The starting design was a nanobody (VHH) of 121 residues, numbered sequentially along the chain. Its target was a secretion system C-terminal sorting domain-containing protein from Microscilla, and the sequence used may be one domain of it. Every structure and every binding outcome described here was computed, not measured.

Target: MNTAPEIVKDVLNINAPVLQPVKVVLLNMFGQIVLNQQAQVKNGVAQIHLATLSYGTYQAQIHLGDNTLTQLIEKR

Starting design: QVQLQESGGGLEQPGGSLRLSCATSGVAVSDLITGWYRQAPGKQRELVATFFITGNTAYADFVEGRFTISRDNAKNTVYLQMNGLRPEDTAVYYCHAVLFDSRTWTVTHYWGQGTQVTVSS

Computed backbone of the complex, before any changes:
């Protein structure tokens, strides 16, 4: 269970011990999808660029292999 | 079939308190982003509070620390504790929920019927 927000400025780094691309959706506090992207995994890490996203709290749903994880993001 | 049933609205005096409840069925409330919105006559519906799946919360600026959203997973219910009520808090309050379906990669929004909160001047 991940209850602490990850503080992100420009790039969300996802540790991904998988070979498949990582899928990410971000939901804002209204429950709207504001980002829906895939990222390739390089050296066990996938990067999602958030530089143009407004400051605030977002809920990330992250697809890694056969699992989906939920992570709170604080964009600053 | 997610269903939301609100209760706890009513008439109150300025400075008073109310607790709104949103009973949730069809899904575990721990799997939802939940929240409260309100709509006063002649105004747009506006966000009051959000409770993220992770347990973190967010509030509109006008709340000014007076309201608290909470989630009780055992009762499958979300609450809005409203303290320090003011006449401008008069509105219909709506429970809101968002379900993310990881199999279809989609979201669905659900709304309750609304409960009236009236704060006398």
């Amino acid at each position: 269970m991940n209850t602490a927000p990850e503080i992100v400025k420009d790039v969300l780094n996802i540790n991904a011990p998988v070979l498949q691309p990582v899928k990410v959706v971000l939901l804002n506090m209204f429950g709207q999808i504001v980002l829906n992207q895939q990222a390739q995994v390089k050296n066990g890490v996938a990067q999602i660029h958030l530089a143009t996203l407004s400051y605030g709290t977002y809920q990330a749903q992250i697809h890694l292999g056969d699992n989906t994880l939920t992570q709170l993001i604080e964009k600053r | 079939q997610v269903q939301l049933q609100e209760s706890g609205g009513g008439l109150e005096q300025p400075g008073g308190s109310l607790r709104l409840s949103c009973a949730t069925s069809g899904v575990a409330v721990s799997d939802l982003i939940t929240g409260w919105y309100r709509q006063a006559p002649g105004k747009q519906r506006e966000l009051v509070a959000t409770f993220f799946i992770t347990g973190n919360t967010a509030y509109a600026d006008f709340v000014e620390g007076r309201f608290t959203i909470s989630r009780d997973n055992a009762k499958n219910t979300v609450y809005l504790q409203m303290n320090g009520l003011r006449p401008e808090d008069t509105a219909v309050y709506y429970c809101h929920a968002v379900l993310f379906d990881s199999r279809t990669w989609t979201v669905t929004h659900y709304w309750g019927q609304g409960t009236q909160v009236t704060v006398s001047s």

The modelled binder lay across several strands of the target and the loop around Met29 to Ile33, using all three CDRs and some framework. From CDR1, Ile33 packed against the target's Leu27 and Gln59. In CDR2, Phe52 covered Met29, Thr57, Gln59 and Leu72, while the backbone of Ile53 hydrogen-bonded to Gln59. In CDR3, Phe100 sat against Val25 and Gln61, and Trp105 lay over Lys23, Val24, Val25 and His63 with a hydrogen bond to Asn36. Framework residues Tyr37 and Leu47 packed on Phe30 at the edge. This was the first template, the design each new substitution was made on and compared with.

The first design carried Phe52→Leu, in CDR2, and was predicted to bind the target far more loosely. In the template, Phe52 packed on the target's Met29, Thr57, Gln59 and Leu72. With Leu52 the model gave no dependable placement, so the new contacts could not be read. Leucine is smaller and has no aromatic ring, so it probably could not cover the same four residues. The template stayed as it was.

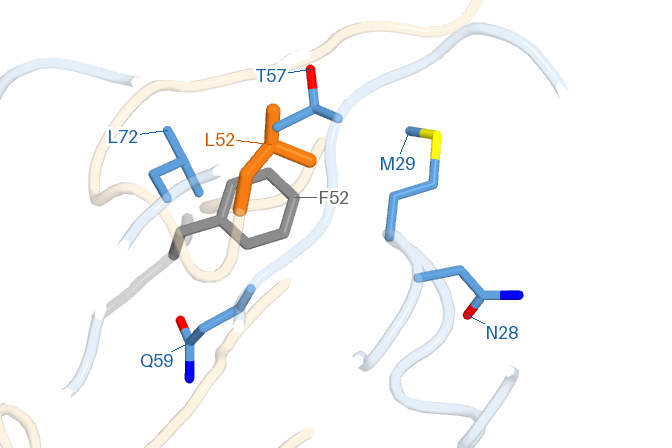
Close-up of Phe52→Leu laid onto the template's pose, with the old side chain in gray, the new one in orange and the target's Asn28, Met29, Thr57, Gln59 and Leu72 in blue. Here and below, any dashes link polar atoms that lie close in one sampled model; the discussion ignores those that don't recur across predictions.

Next came Asn56→Lys, also in CDR2. As a binder of the target, this variant was predicted to be far worse than the template. Asn56 had packed on the target's Leu72, and Lys56 could not be placed with confidence. A likely reason is that a long, charged side chain suits a spot beside leucine poorly. The template was kept.

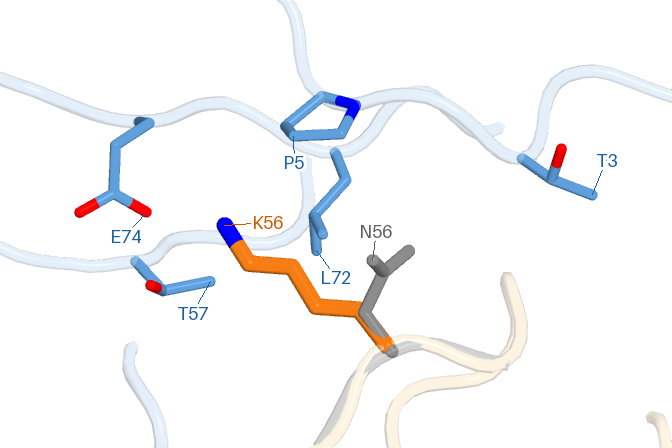
Close-up of Asn56→Lys laid onto the template's pose, with the target's Thr3, Pro5, Thr57, Leu72 and Glu74.

The following design combined Ile33→Asn in CDR1 with Thr54→Tyr in CDR2. Through this pair of substitutions, affinity for the target was predicted to fall a long way. Ile33 had packed on the target's Leu27 and Gln59, while Thr54 made only light contact with Asn2, Thr3, Gln59, Thr70 and Leu72. Neither new side chain had a trustworthy position. Asparagine is more polar than isoleucine and may have been a poor partner for Leu27, but the two changes came together and the fault cannot be assigned. The template did not change.

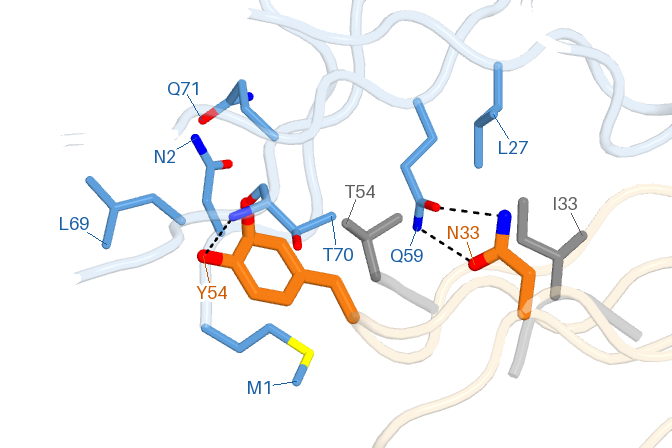
Close-up of Thr54→Tyr/Ile33→Asn, with the target's Met1, Asn2, Leu27, Gln59, Leu69, Thr70 and Gln71.

Trp105→Glu changed the large aromatic residue in CDR3. Once it was made, the binder was predicted to grip the target more tightly than the template did. Trp105 had packed on the target's Lys23, Val24, Val25 and His63 and hydrogen-bonded to Asn36. Glu105 gave up much of that packing but kept Val25 and the bond to Asn36, and it formed a salt bridge with Lys23. Thr54 now packed on Thr70, while His109 lost its hydrogen bond to the backbone of Gly31. The pairing of opposite charges at Lys23 probably helped. This design became the new template.

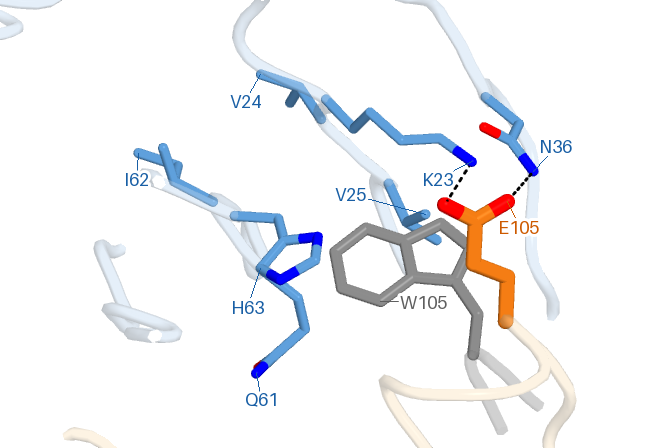
Close-up of Trp105→Glu, with the target's Lys23, Val24, Val25, Asn36, Gln61, Ile62 and His63.

Phe100→His, also in CDR3, had a predicted affinity for the target far lower than the template's. Phe100 packed on the target's Val25, Leu27 and Gln61, and His100 touched the same three. Nearby, however, Glu105 lost its packing on Val25 and its hydrogen bond to Asn36. Histidine is smaller and more polar than phenylalanine, which may make it a weaker partner for valine and leucine. The template was unchanged.

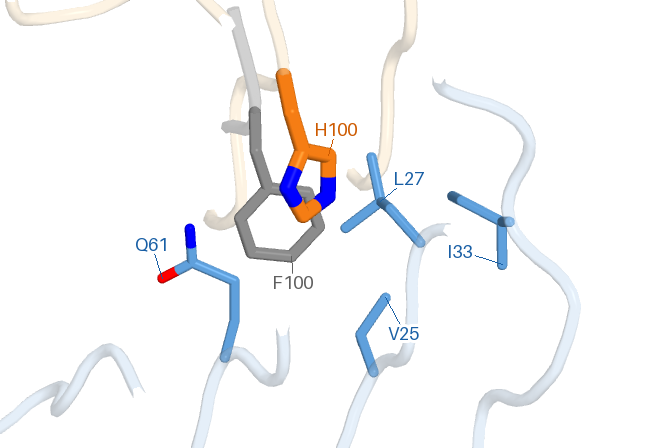
Close-up of Phe100→His, with the target's Val25, Leu27, Ile33 and Gln61.

Attention then moved to CDR2 with Ile53→Arg. With this substitution in place, the complex with the target was expected to be far less stable. Ile53 hydrogen-bonded to Gln59 through its backbone and packed on Gln59 and Thr70. Arg53 had no reliable modelled position. Both of those target residues are uncharged, so arginine brought a large charge with no evident partner. The template was retained.

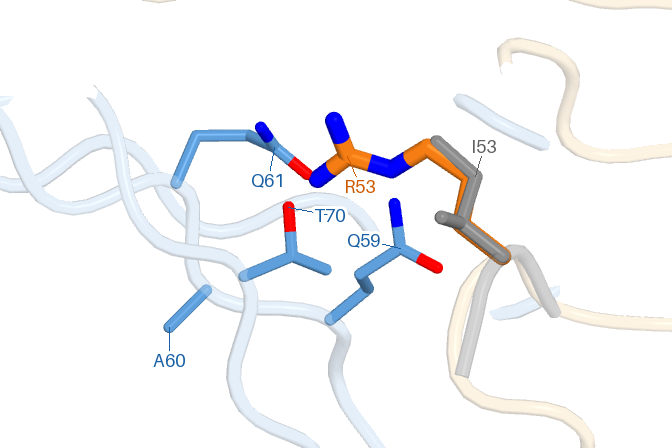
Close-up of Ile53→Arg laid onto the template's pose, with the target's Gln59, Ala60, Gln61 and Thr70.

At the same position, Ile53→Gln was predicted to bind the target about as tightly as the template. The backbone hydrogen bond to the target's Gln59 survived, and the new side chain added a second one to the same residue while still packing on it. Contact with Thr70 was lost. The extra polar contact may have offset the lost packing. With no clear gain, the template stayed in place.

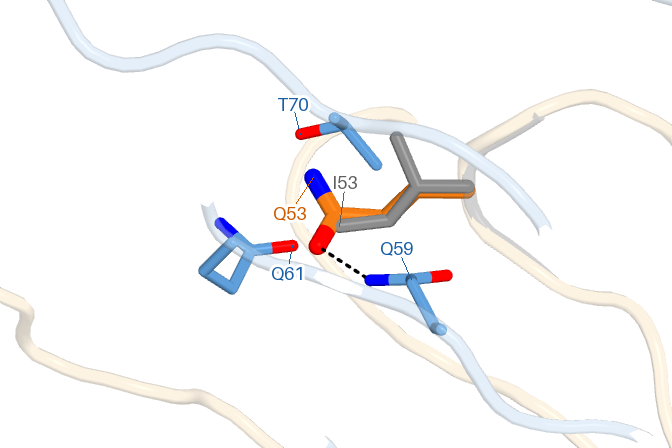
Close-up of Ile53→Gln, with the target's Gln59, Gln61 and Thr70.

Thr54→Ala trimmed the neighbouring CDR2 residue. Against the target, this variant was predicted to be a far worse binder than the template. Thr54 had shared a backbone-to-backbone hydrogen bond with the target's Thr3 and packed on Thr3, Thr70, Gln71 and Leu72. Ala54 lost that bond and kept only glancing contacts, and Glu105 no longer packed on Val25. The smaller alanine probably left this part of the loop poorly anchored. The template was not replaced.

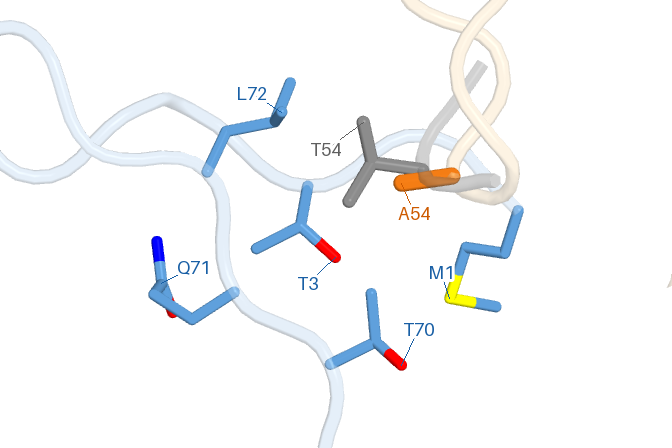
Close-up of Thr54→Ala, with the target's Met1, Thr3, Thr70, Gln71 and Leu72.

The next design paired Thr54→Val in CDR2 with Phe100→Glu in CDR3. Through these two changes, affinity for the target was predicted to drop severely. The template's Thr54 held Thr3 and its neighbours as before, and its Phe100 packed on the target's Val25, Leu27 and Gln61. Neither replacement settled into a position that could be trusted. A charged glutamate beside valine and leucine is an unfavourable match, though the pair does not show how much each change cost. The template remained.

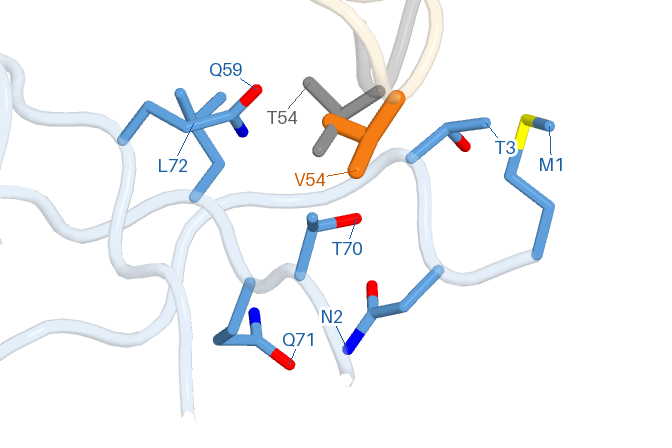
Close-up of Thr54→Val, with the target's Met1, Asn2, Thr3, Gln59, Thr70, Gln71 and Leu72.

Ala58→Thr lay near the end of CDR2. Once it was made, the binder was predicted to hold the target far more loosely than the template did. Ala58 had only grazed the target's Met29, and Thr58 had no confident placement. So slight a contact does not explain so large a loss. The earlier template was carried on.

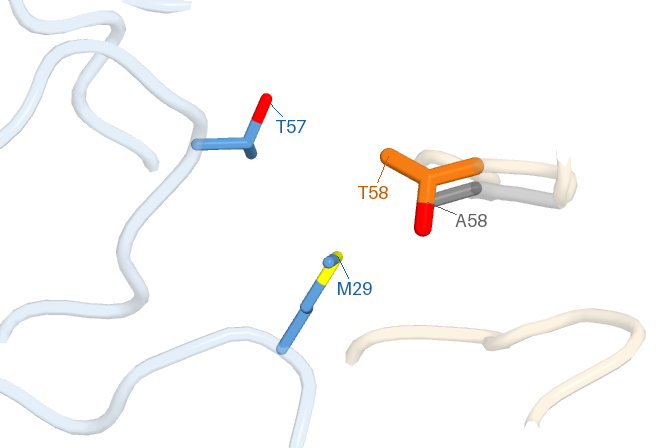
Close-up of Ala58→Thr, with the target's Met29 and Thr57.

Ile53→His returned to the CDR2 position facing the target's Gln59, and its predicted affinity was far lower than the template's. Ile53 had its backbone hydrogen bond to Gln59 and packed on Gln59 and Thr70, whereas His53 could not be positioned reliably. Polarity alone is not a sufficient reason, since glutamine was tolerated here, and the contacts offer no better one. The template held.

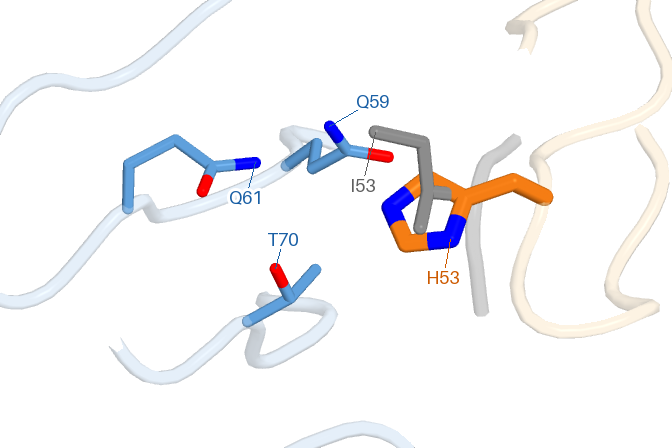
Close-up of Ile53→His, with the target's Gln59, Gln61 and Thr70.

Asn56→Leu put a greasy side chain where Asn56 packed on the target's Leu72. With it, the complex was expected to be far less stable. Leucine might have been thought a natural partner for Leu72, but no dependable pose emerged. Since lysine had also failed here, the position may need asparagine's compact, neutral, polar side chain. The template was left alone.

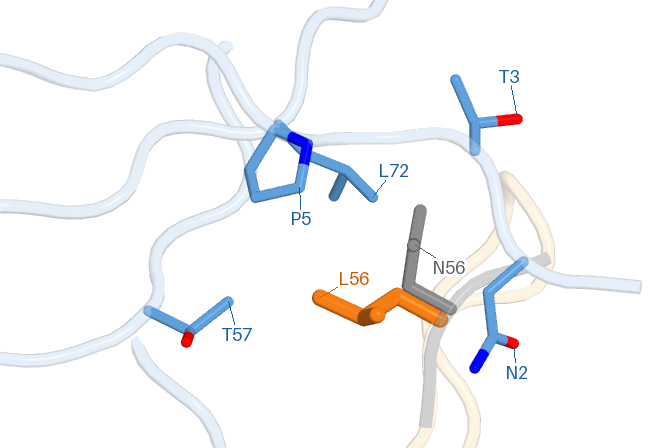
Close-up of Asn56→Leu, with the target's Asn2, Thr3, Pro5, Thr57 and Leu72.

Ile53→Thr, again in CDR2, was predicted to bind the target more tightly than the template. Thr53 kept the backbone hydrogen bond to the target's Gln59, added one from its side chain and still packed on that residue. Asn56 gained packing on Asn2, while Thr54 lost its packing on Thr70. A small polar side chain seems to suit Gln59, although glutamine made the same hydrogen bonds without a gain, so they cannot be the whole story. This design became the template.

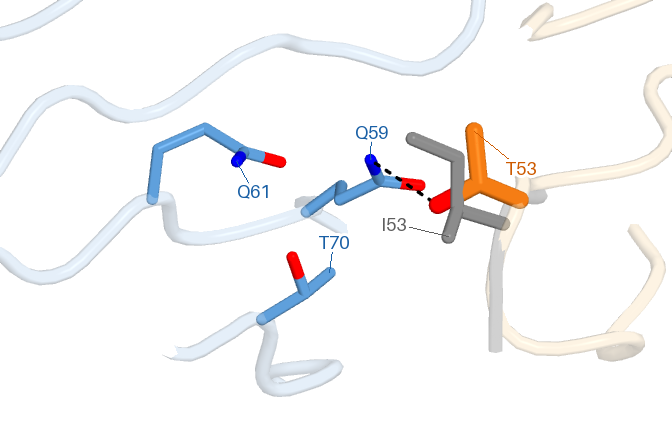
Close-up of Ile53→Thr, with the target's Gln59, Gln61 and Thr70.

Gly55→Ser followed in the same loop. This variant was predicted to be about as good a binder of the target as the template. The backbone of Gly55 had hydrogen-bonded to the target's Asn2; Ser55 lost that bond but packed on Asn2 instead. The two effects may roughly have cancelled. The template was kept.

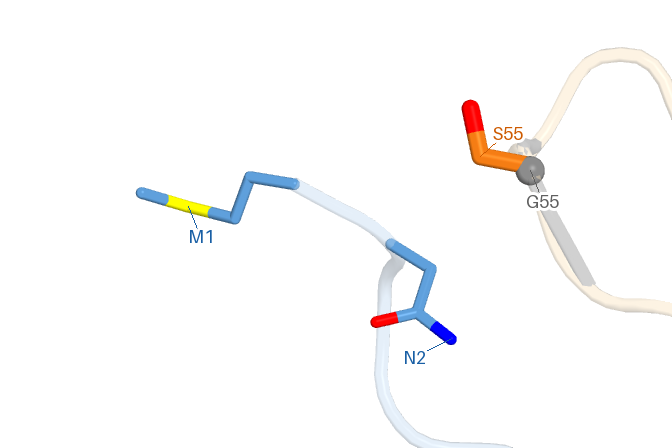
Close-up of Gly55→Ser, with the target's Met1 and Asn2.

Thr53→Ser made a small cut to the newly introduced threonine, and predicted affinity for the target held steady. Ser53 preserved both hydrogen bonds to the target's Gln59, from backbone and side chain, but no longer packed on it. The shared hydroxyl group probably accounts for the close match. The template still carried Thr53.

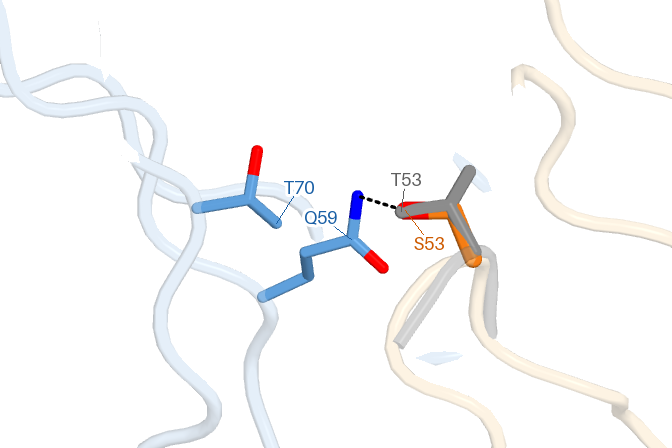
Close-up of Thr53→Ser, with the target's Gln59 and Thr70.

Glu105→Trp/Thr108→Ser, both in CDR3, brought back the original tryptophan beside a second change. With both made, the binder was predicted to grip the target about as tightly as the template did. The salt bridge to the target's Lys23 was gone, but Trp105 packed on Lys23, Val24, Val25, His63 and Thr68 and kept the hydrogen bond to Asn36. His109 regained its bond to the Gly31 backbone. Residue 108 had no steady contact with the target in either form. Broad aromatic packing may have made up for the lost charge pair, though the double change leaves this open. The template kept Glu105.

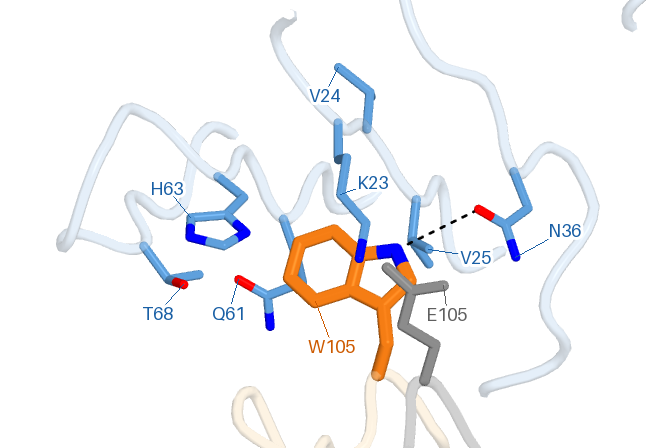
Close-up of Glu105→Trp, with the target's Lys23, Val24, Val25, Asn36, Gln61, His63 and Thr68.

Ala58→Lys/Phe100→Tyr joined a CDR2 change to one in CDR3, and its predicted affinity for the target was higher than the template's. Lys58 packed on the target's Thr57, where Ala58 had only skimmed Met29. Tyr100 kept Phe100's packing on Val25, Leu27 and Gln61 and added packing and a hydrogen bond to His63. Glu105 shifted its packing from Val25 to Lys23 and His63. Tyrosine keeps the aromatic ring while adding a polar group, which may have helped, but the two substitutions were not separated. This design became the template.

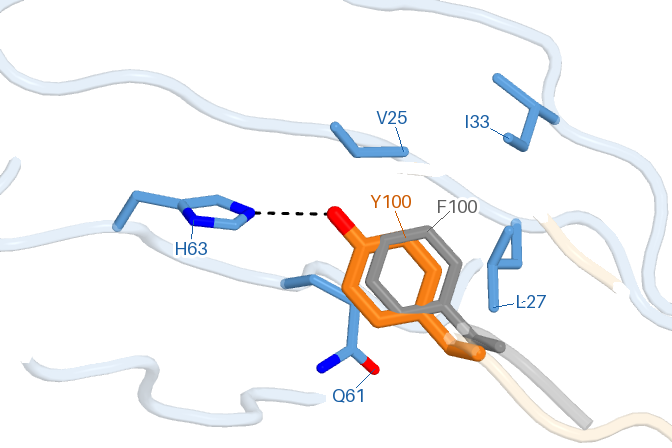
Close-up of Phe100→Tyr, with the target's Val25, Leu27, Ile33, Gln61 and His63.

That last template was the best design overall, predicted to bind far more tightly than the starting design. It carried Ile53→Thr, Ala58→Lys, Phe100→Tyr and Trp105→Glu.

Final design: QVQLQESGGGLEQPGGSLRLSCATSGVAVSDLITGWYRQAPGKQRELVATFFTTGNTKYADFVEGRFTISRDNAKNTVYLQMNGLRPEDTAVYYCHAVLYDSRTETVTHYWGQGTQVTVSS

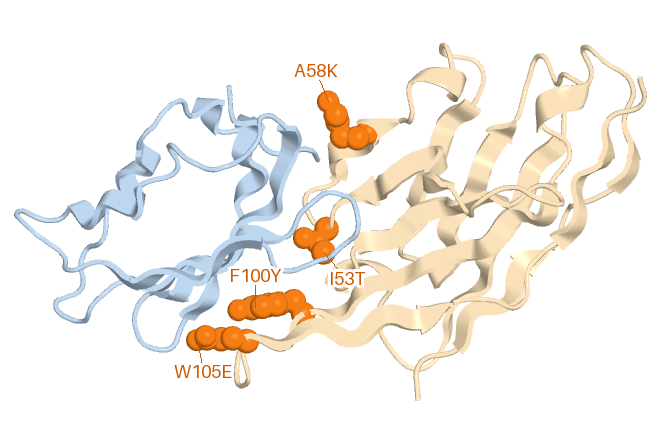
The whole final complex, with the target in pale blue, the binder in pale orange and the side chains that differ from the start shown as orange spheres.

For this target, the predictions favored a binder that keeps aromatic residues over the nonpolar patches and places small polar groups between them. Position 52 called for phenylalanine across Met29, Thr57, Gln59 and Leu72; leucine was not enough. Position 100 favored a large aromatic ring against Val25 and Leu27. Histidine did poorly there, and tyrosine, with its added bond to His63, appeared in the best design, though alongside Lys58.

Facing Gln59, position 53 did best with threonine or serine; glutamine was acceptable in an earlier template, while arginine and histidine were to be avoided. Threonine at 54 was worth keeping, since alanine alone was costly, and so was asparagine at 56, where both lysine and leucine failed. Position 55 accepted glycine or serine. Position 105 could use glutamate to pair with Lys23 or tryptophan to pack broadly, although tryptophan's later showing came with Ser108. Position 58 was harder to read: threonine did badly, and lysine was seen only together with Tyr100.